A tyrosine on a loop near the end of the target chain offers a binder both an aromatic face and a hydroxyl group. The target is a SnoaL-like domain-containing protein from Sordariomycetes, possibly just one domain of it, and the binder is a nanobody. All structures and binding effects here are computed predictions, with no experimental measurements behind them.

Target sequence: MDGSYSVQCPQDQSVHPDIVSFLQSFYSVSDTPGETEKYVDMFTEDATFVLASKKAAGHSEITTLRQGMWEAVASRKHQLFQIFPFGKGSDEVMLYGTVALQLKNGGSAEIDWAARAELVRSAAGGNYRFKYYQVYLDTGAAAAYKK

Starting nanobody: QVQLQESGGGLVAAGGSLRLSCAASGNSISGYLMGWYRQAPGKERELVASILVDGDTIYADSVKGRFTISRDNAKNTVYLAMASLKPEDTAVYYCAAAPEEQRLLFILIGNPFDYWGQGTQVTVSS

The predicted pose of the binder on its target:
Amino acid sequence: MDGSYSVQCPQDQSVHPDIVSFLQSFYSVSDTPGETEKYVDMFTEDATFVLASKKAAGHSEITTLRQGMWEAVASRKHQLFQIFPFGKGSDEVMLYGTVALQLKNGGSAEIDWAARAELVRSAAGGNYRFKYYQVYLDTGAAAAYKK
Amino acid sequence: QVQLQESGGGLVAAGGSLRLSCAASGNSISGYLMGWYRQAPGKERELVASILVDGDTIYADSVKGRFTISRDNAKNTVYLAMASLKPEDTAVYYCAAAPEEQRLLFILIGNPFDYWGQGTQVTVSS
């Protein structure tokens, strides 16, 4: 595993390649310690980010949520499985995968997740950003955590 | 609902020791993950230590080896023993609680806590 964020897309090209590239870049940034400004800039200024039961609206709250991601975690690595568009050419997609976590106390966790994303881009050829990003996962999955 | 009240703060010389207590009421803490946070003037609140229901602990790097979190479910109390105190440990210390079923959320984002105390001041003089 070479740090690639490979992901399976529909073969009919119903998901724009720039959306795929954006998502791969997002999880690479997500798994990199620090990089808080870069991470937050991947969201629009009025974006909504939901992680399980926690909601963050706008860059200030997303920054706080991002900082919390590293309080217990020493390292993390997402794997991406498949992307599902809401119709051909849609800027709304779902995807799912796993994330492996190494904890500061020596423990580990591996978590299954699914996400819904609504993406926007400024002008043609502009960068994509999240307008909405929600992660679904089971916070009560006791077997995911090991120490 | 659980209510939390910190105590044990005060002024202490550098190199000294202090023990904070967090007394809980309204519900038993036996099913809660518990944490200590601190906030110095002009800084963001940061995790100091946490303890899960099963006794597993997590410490901030800056306090590891110097601070010890513990819980006494029979007394419904959580403690933070602080040793080798430094001026940079000066802050308001807050106790926090969340249901244990939020443990993966804590691991993922560090902040599932819905219940907070009022805080206790710790001041470390040089």

Numbering runs sequentially along each chain, without an antibody scheme. That tyrosine is the target's Tyr145, and the nanobody's CDR2 and CDR3 loops both reach it. CDR3 also covers hydrophobic target residues, including Leu51, Ile111 and Leu137, while the framework meets the target's Glu71. Every change is made in the nanobody, on the best design so far, called the current lead.

Round 1 changes leucine 104 to tryptophan in CDR3, where the leucine rests against target Thr139, Ala141 and Ala144. The variant ranks higher and becomes the current lead. The indole lies against target Ala142 and Tyr145, and its broad face may make up for CDR2 losing contacts with that tyrosine.

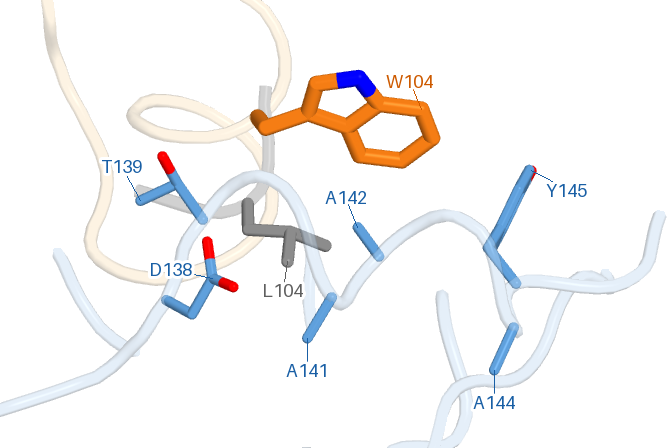
Leucine 104 to tryptophan near target Ala142 and Tyr145, with the old side chain gray, the new one orange and target residues blue. Each close-up shows one of several predicted models, with close polar atoms joined by dashes; the text counts only contacts that most of the models share.

Round 2 changes isoleucine 58 to asparagine, at a CDR2 position touching target Ala72. This ranks far lower. No reliable binding pose emerges, possibly because a small polar amide covers the alanine's methyl group poorly.

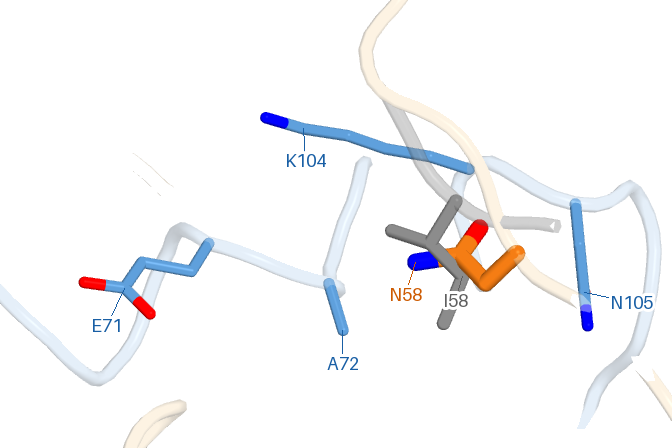
Isoleucine 58 to asparagine, near target Ala72 and Asn105.

Round 3 pairs threonine 57 to histidine with isoleucine 58 to phenylalanine. The threonine grazes target Asn105, and the isoleucine sits on Ala72. The ranking is essentially unchanged, so the lead stays. Histidine remains peripheral, while phenylalanine extends to target Lys104 and Asn105 without an evident net benefit.

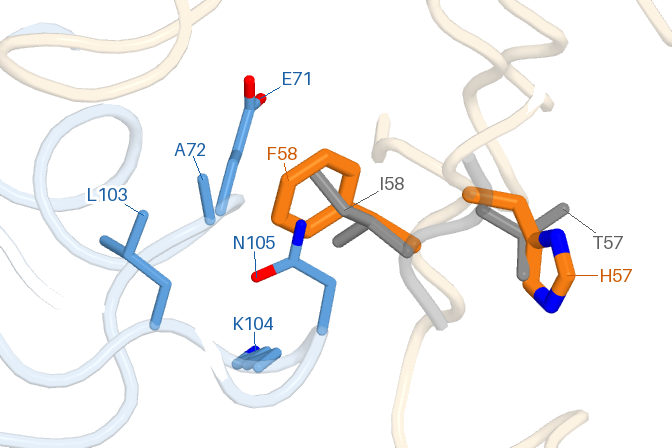
Threonine 57 to histidine and isoleucine 58 to phenylalanine, near target Ala72, Lys104 and Asn105.

Round 4 makes glycine 110 to tyrosine and asparagine 111 to leucine in CDR3. Both original backbones hydrogen-bond to target Lys54, and the asparagine's also to Glu71. The pair ranks much lower, with no dependable pose. A bulky ring may not fit where the backbone approaches so closely, though the leucine could also be responsible.

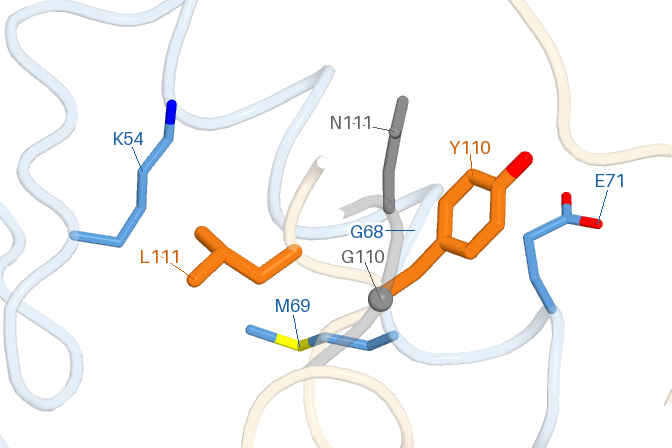
Glycine 110 to tyrosine and asparagine 111 to leucine, near target Lys54 and Glu71.

Round 5 tries isoleucine 58 to tyrosine, again at the contact with target Ala72. It ranks lower. The ring reaches target Lys104 and Asn105 and hydrogen-bonds to the latter, but the binder's Gly110 trades its bond to Lys54 for one to Gly68. Accommodating the hydroxyl may shift the nanobody unfavorably.

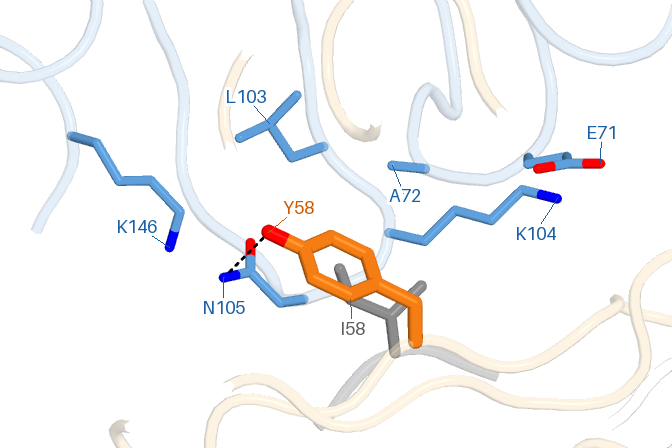
Isoleucine 58 to tyrosine, near target Ala72, Lys104 and Asn105.

Round 6 combines aspartate 56 to serine in CDR2 with glutamine 102 to arginine in CDR3. The aspartate hydrogen-bonds to target Asn105 and forms a salt bridge with Lys147; the glutamine has no consistent partner. Together they rank higher, and both are kept. Serine retains the hydrogen bond and nestles against Asn105, while arginine finds no stable contact. The salt bridge appears dispensable, but neither change can be credited alone.

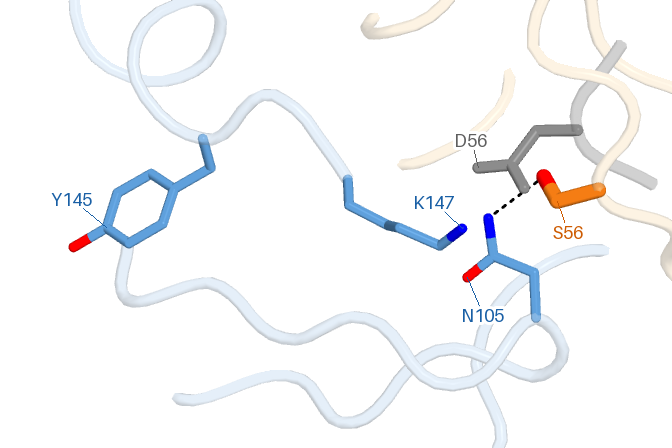
Aspartate 56 to serine, near target Asn105 and Lys147.

Round 7 makes serine 56 to leucine and leucine 108 to isoleucine. The serine bonds to target Asn105, and the CDR3 leucine contacts Ile111 and Leu137. A lower ranking follows. Isoleucine keeps both partners, whereas the new leucine meets target Lys147 and cannot make the side-chain hydrogen bond, the likelier cost.

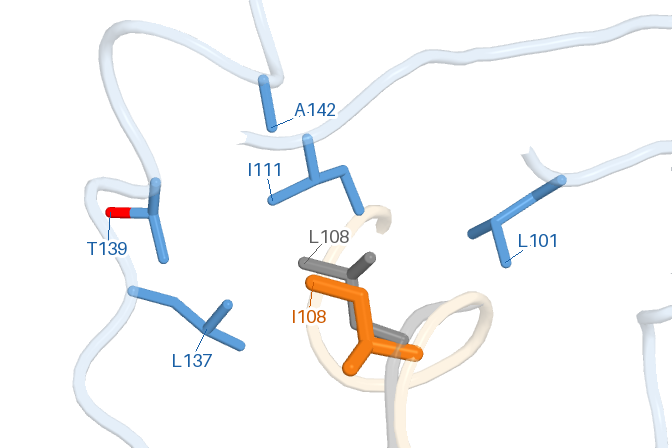
Leucine 108 to isoleucine, near target Ile111 and Leu137.

Round 8 changes isoleucine 107 to serine and leucine 108 to aspartate. These CDR3 neighbors cover target Leu103, Ile111 and Leu137. The design ranks far lower and has no trustworthy pose. Putting a hydroxyl and a charge against this greasy surface probably sacrifices hydrophobic burial.

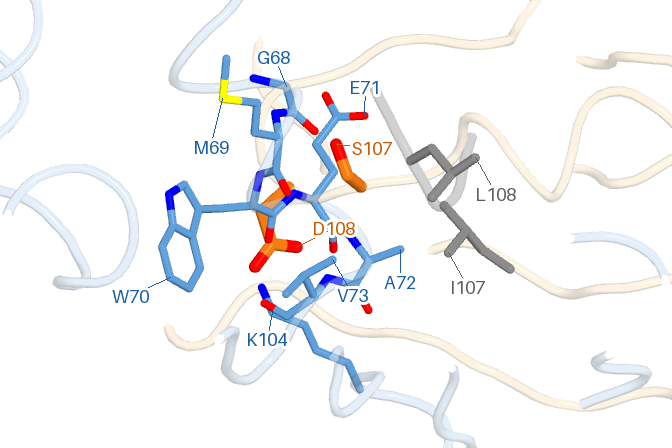
Isoleucine 107 to serine and leucine 108 to aspartate, overlaid on the earlier pose near target Met69 and Val73.

Round 9 brings threonine 57 to isoleucine and phenylalanine 106 to tyrosine. The threonine skims target Lys104 and Asn105, and the CDR3 phenylalanine leans on Ala72. These rank much lower. Isoleucine still brushes Asn105 and tyrosine still meets Ala72, so the contacts do not explain the drop.

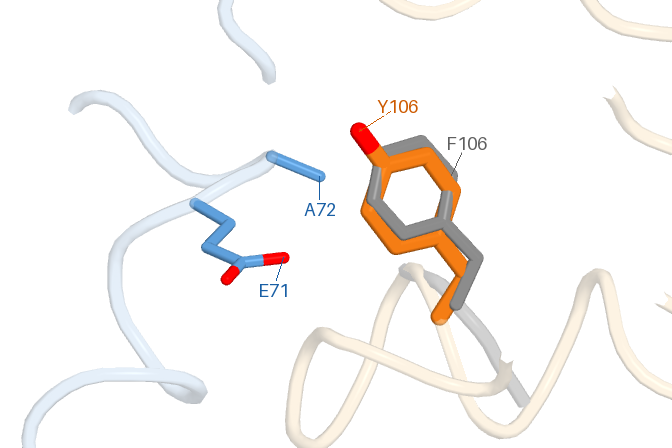
Phenylalanine 106 to tyrosine, near target Glu71 and Ala72.

Round 10 tests phenylalanine 106 to tryptophan with leucine 108 to glutamate, replacing the residues on target Ala72 and on Ile111 and Leu137. The result ranks lower. Tryptophan adds a hydrogen bond to target Glu71, and glutamate bonds to the backbone of Ala141 and Ala142. Those bonds may not repay the cost of drawing a carboxylate out of water.

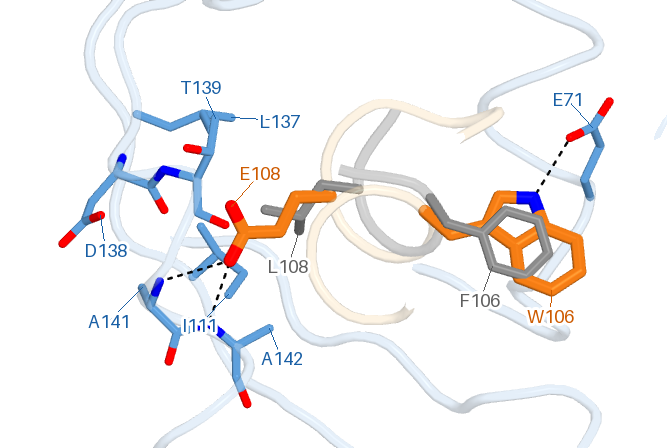
Phenylalanine 106 to tryptophan and leucine 108 to glutamate, near target Glu71, Ala141 and Ala142.

Round 11 joins leucine 108 to phenylalanine with glycine 110 to asparagine. The leucine touches target Ile111 and Leu137, and the glycine's backbone bonds to Lys54. This variant ranks far lower, and its placement is uncertain. Both replacements add bulk, so crowding at either position is plausible.

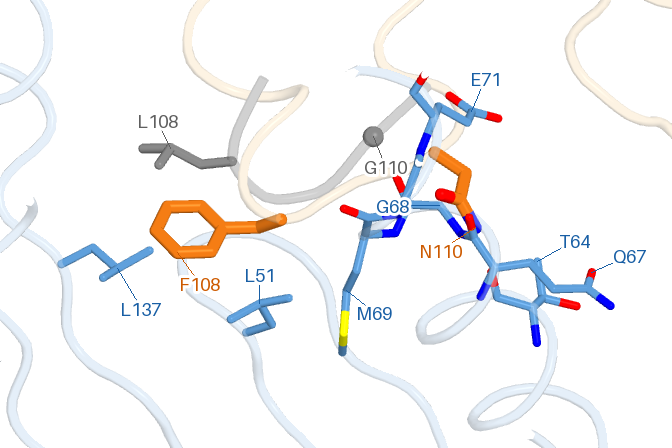
Leucine 108 to phenylalanine and glycine 110 to asparagine, overlaid on the earlier pose near target Gly68 and Leu137.

Round 12 makes leucine 105 to glycine and glycine 110 to serine. The CDR3 leucine only grazes target Ser53, while the glycine bonds to Lys54. Together they rank much lower. The new glycine skims target Thr139, and serine keeps the Lys54 bond while pressing on Gly68. The binder's Tyr37 and Asn111 both lose their bonds to target Glu71, suggesting that serine displaces the loop or glycine loosens it.

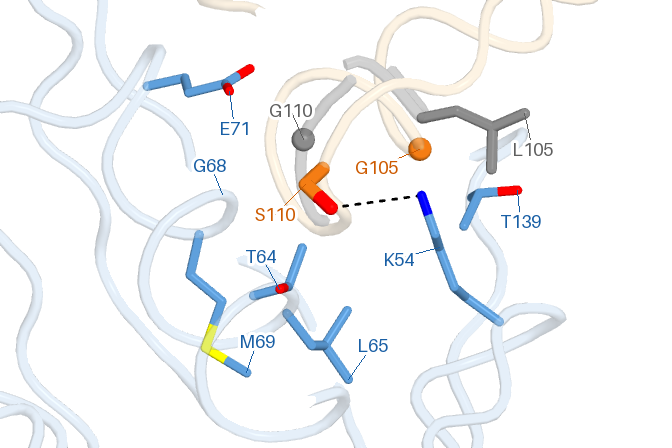
Leucine 105 to glycine and glycine 110 to serine, near target Lys54, Gly68 and Thr139.

Round 13 changes arginine 103 to leucine and tryptophan 104 to leucine in CDR3. The arginine bonds to the target's Lys146 backbone. The tryptophan touches Ala109, Ala142, Ala143 and Tyr145 and bonds to the Ala142 backbone. The pair ranks higher and takes over as the current lead. Binder Leu103 now lies on target Tyr145, as does binder Ile107, while Leu104 meets target Ile111, Thr139 and Ala141. With its neighbors covering the tyrosine, position 104 may no longer need the ring that helped earlier.

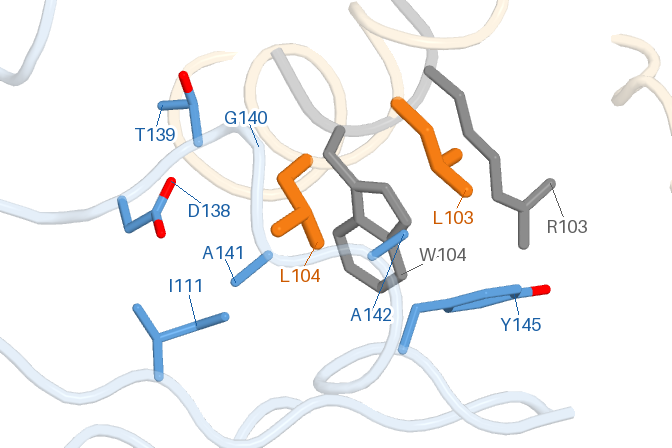
Arginine 103 to leucine and tryptophan 104 to leucine, near target Thr139, Ala141 and Tyr145.

Round 14 combines phenylalanine 106 to asparagine, leucine 108 to glutamine and isoleucine 109 to valine. The originals touch target Ala72, the Ile111 and Leu137 pair, and the Leu51 and Lys54 pair, respectively. The set ranks far lower. Glutamine and valine keep those partners, but asparagine hardly reaches Ala72. Polar amides on nonpolar surfaces are the probable cost.

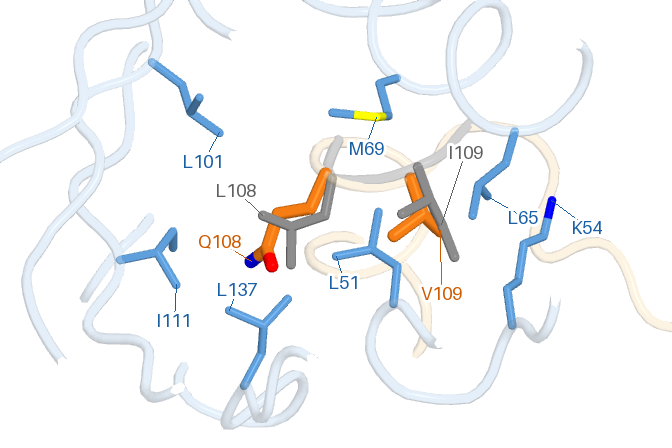
Leucine 108 to glutamine and isoleucine 109 to valine, near target Leu51, Ile111 and Leu137.

Round 15 makes aspartate 54 to glutamate, leucine 108 to valine and isoleucine 109 to valine. The CDR2 aspartate just brushes target Tyr145 and Lys147; the leucine meets Ile111 and Leu137, and the isoleucine Leu51 and Lys54. This ranks higher, and all three carry forward. The longer glutamate hydrogen-bonds to Tyr145, both valines keep their partners, and binder Val109 gains a backbone bond to target Met69. Smaller side chains may let the loop settle closer, though their contribution cannot be separated from the glutamate's.

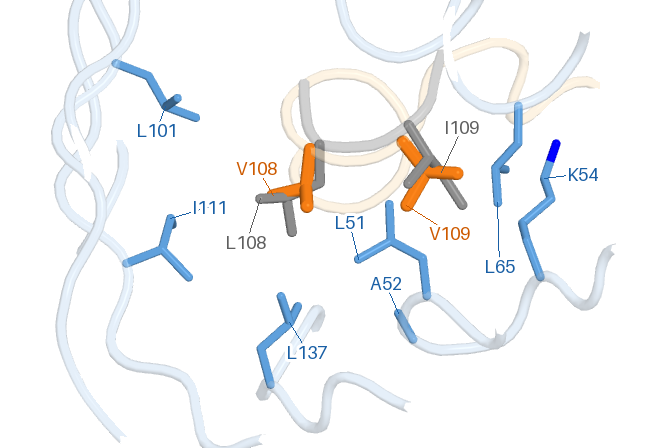
Leucine 108 to valine and isoleucine 109 to valine, near target Leu51, Lys54, Ile111 and Leu137.

Round 16 pairs threonine 57 to tyrosine with isoleucine 107 to glutamate. The threonine skims target Lys104 and Asn105, and the isoleucine rests on target Leu103 and Tyr145. The variant ranks much lower. The new tyrosine stays marginal, and glutamate retains only target Leu103. Binder Glu54 and Leu103 also lose Tyr145, so the charge probably disrupts the cluster around that ring.

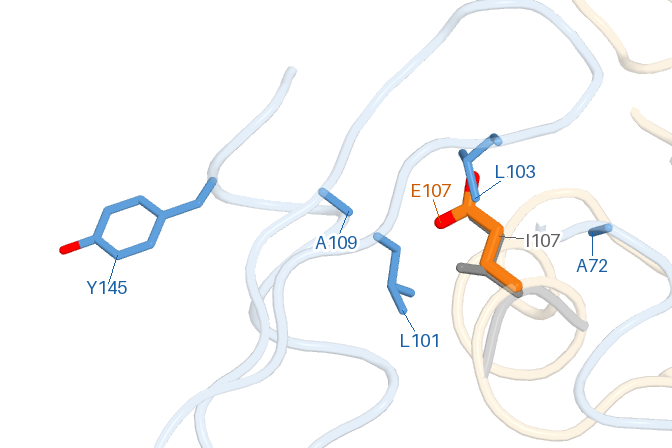
Isoleucine 107 to glutamate, near target Leu103 and Tyr145.

The best design overall comes from round 15. It ranks far higher than the start, with a confidently predicted interface, and differs from it by Glu54, Ser56, Arg102, Leu103, Val108 and Val109.

Final nanobody: QVQLQESGGGLVAAGGSLRLSCAASGNSISGYLMGWYRQAPGKERELVASILVEGSTIYADSVKGRFTISRDNAKNTVYLAMASLKPEDTAVYYCAAAPEERLLLFIVVGNPFDYWGQGTQVTVSS

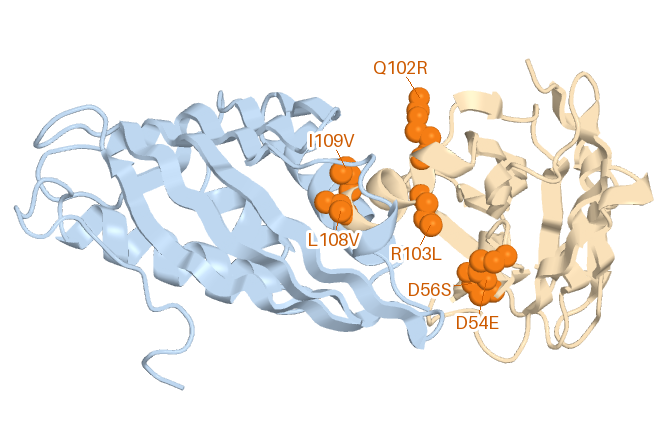
The final complex, with the target pale blue, the binder pale orange and side chains that differ from the start as orange spheres.

For this target, the predictions favor a hydrophobic CDR3 edged by hydrogen bonds. Binder Leu103 and Ile107 cover target Tyr145, and Leu104 covers Thr139 and Ala141. Compact aliphatic residues suit position 108, against target Ile111 and Leu137, and position 109, against Leu51 and Lys54. Binder Ile58 and Phe106 supply nonpolar cover for target Ala72.

Around that core, the favored design uses glutamate at 54 to reach target Tyr145 and a small polar residue at 56 for Asn105. It preserves the backbone bonds from positions 109 to 111 to target Met69, Lys54 and Glu71, along with framework bonds from Tyr37 to target Glu71 and from Glu44 to target Thr64.

The predictions argue against polar or charged side chains at 106 to 108, asparagine or tyrosine at 58, and any replacement tried for Gly110, although most of these were tested alongside other changes. Extra contacts alone do not ensure stronger predicted binding, especially when they bring polar groups onto the hydrophobic surface.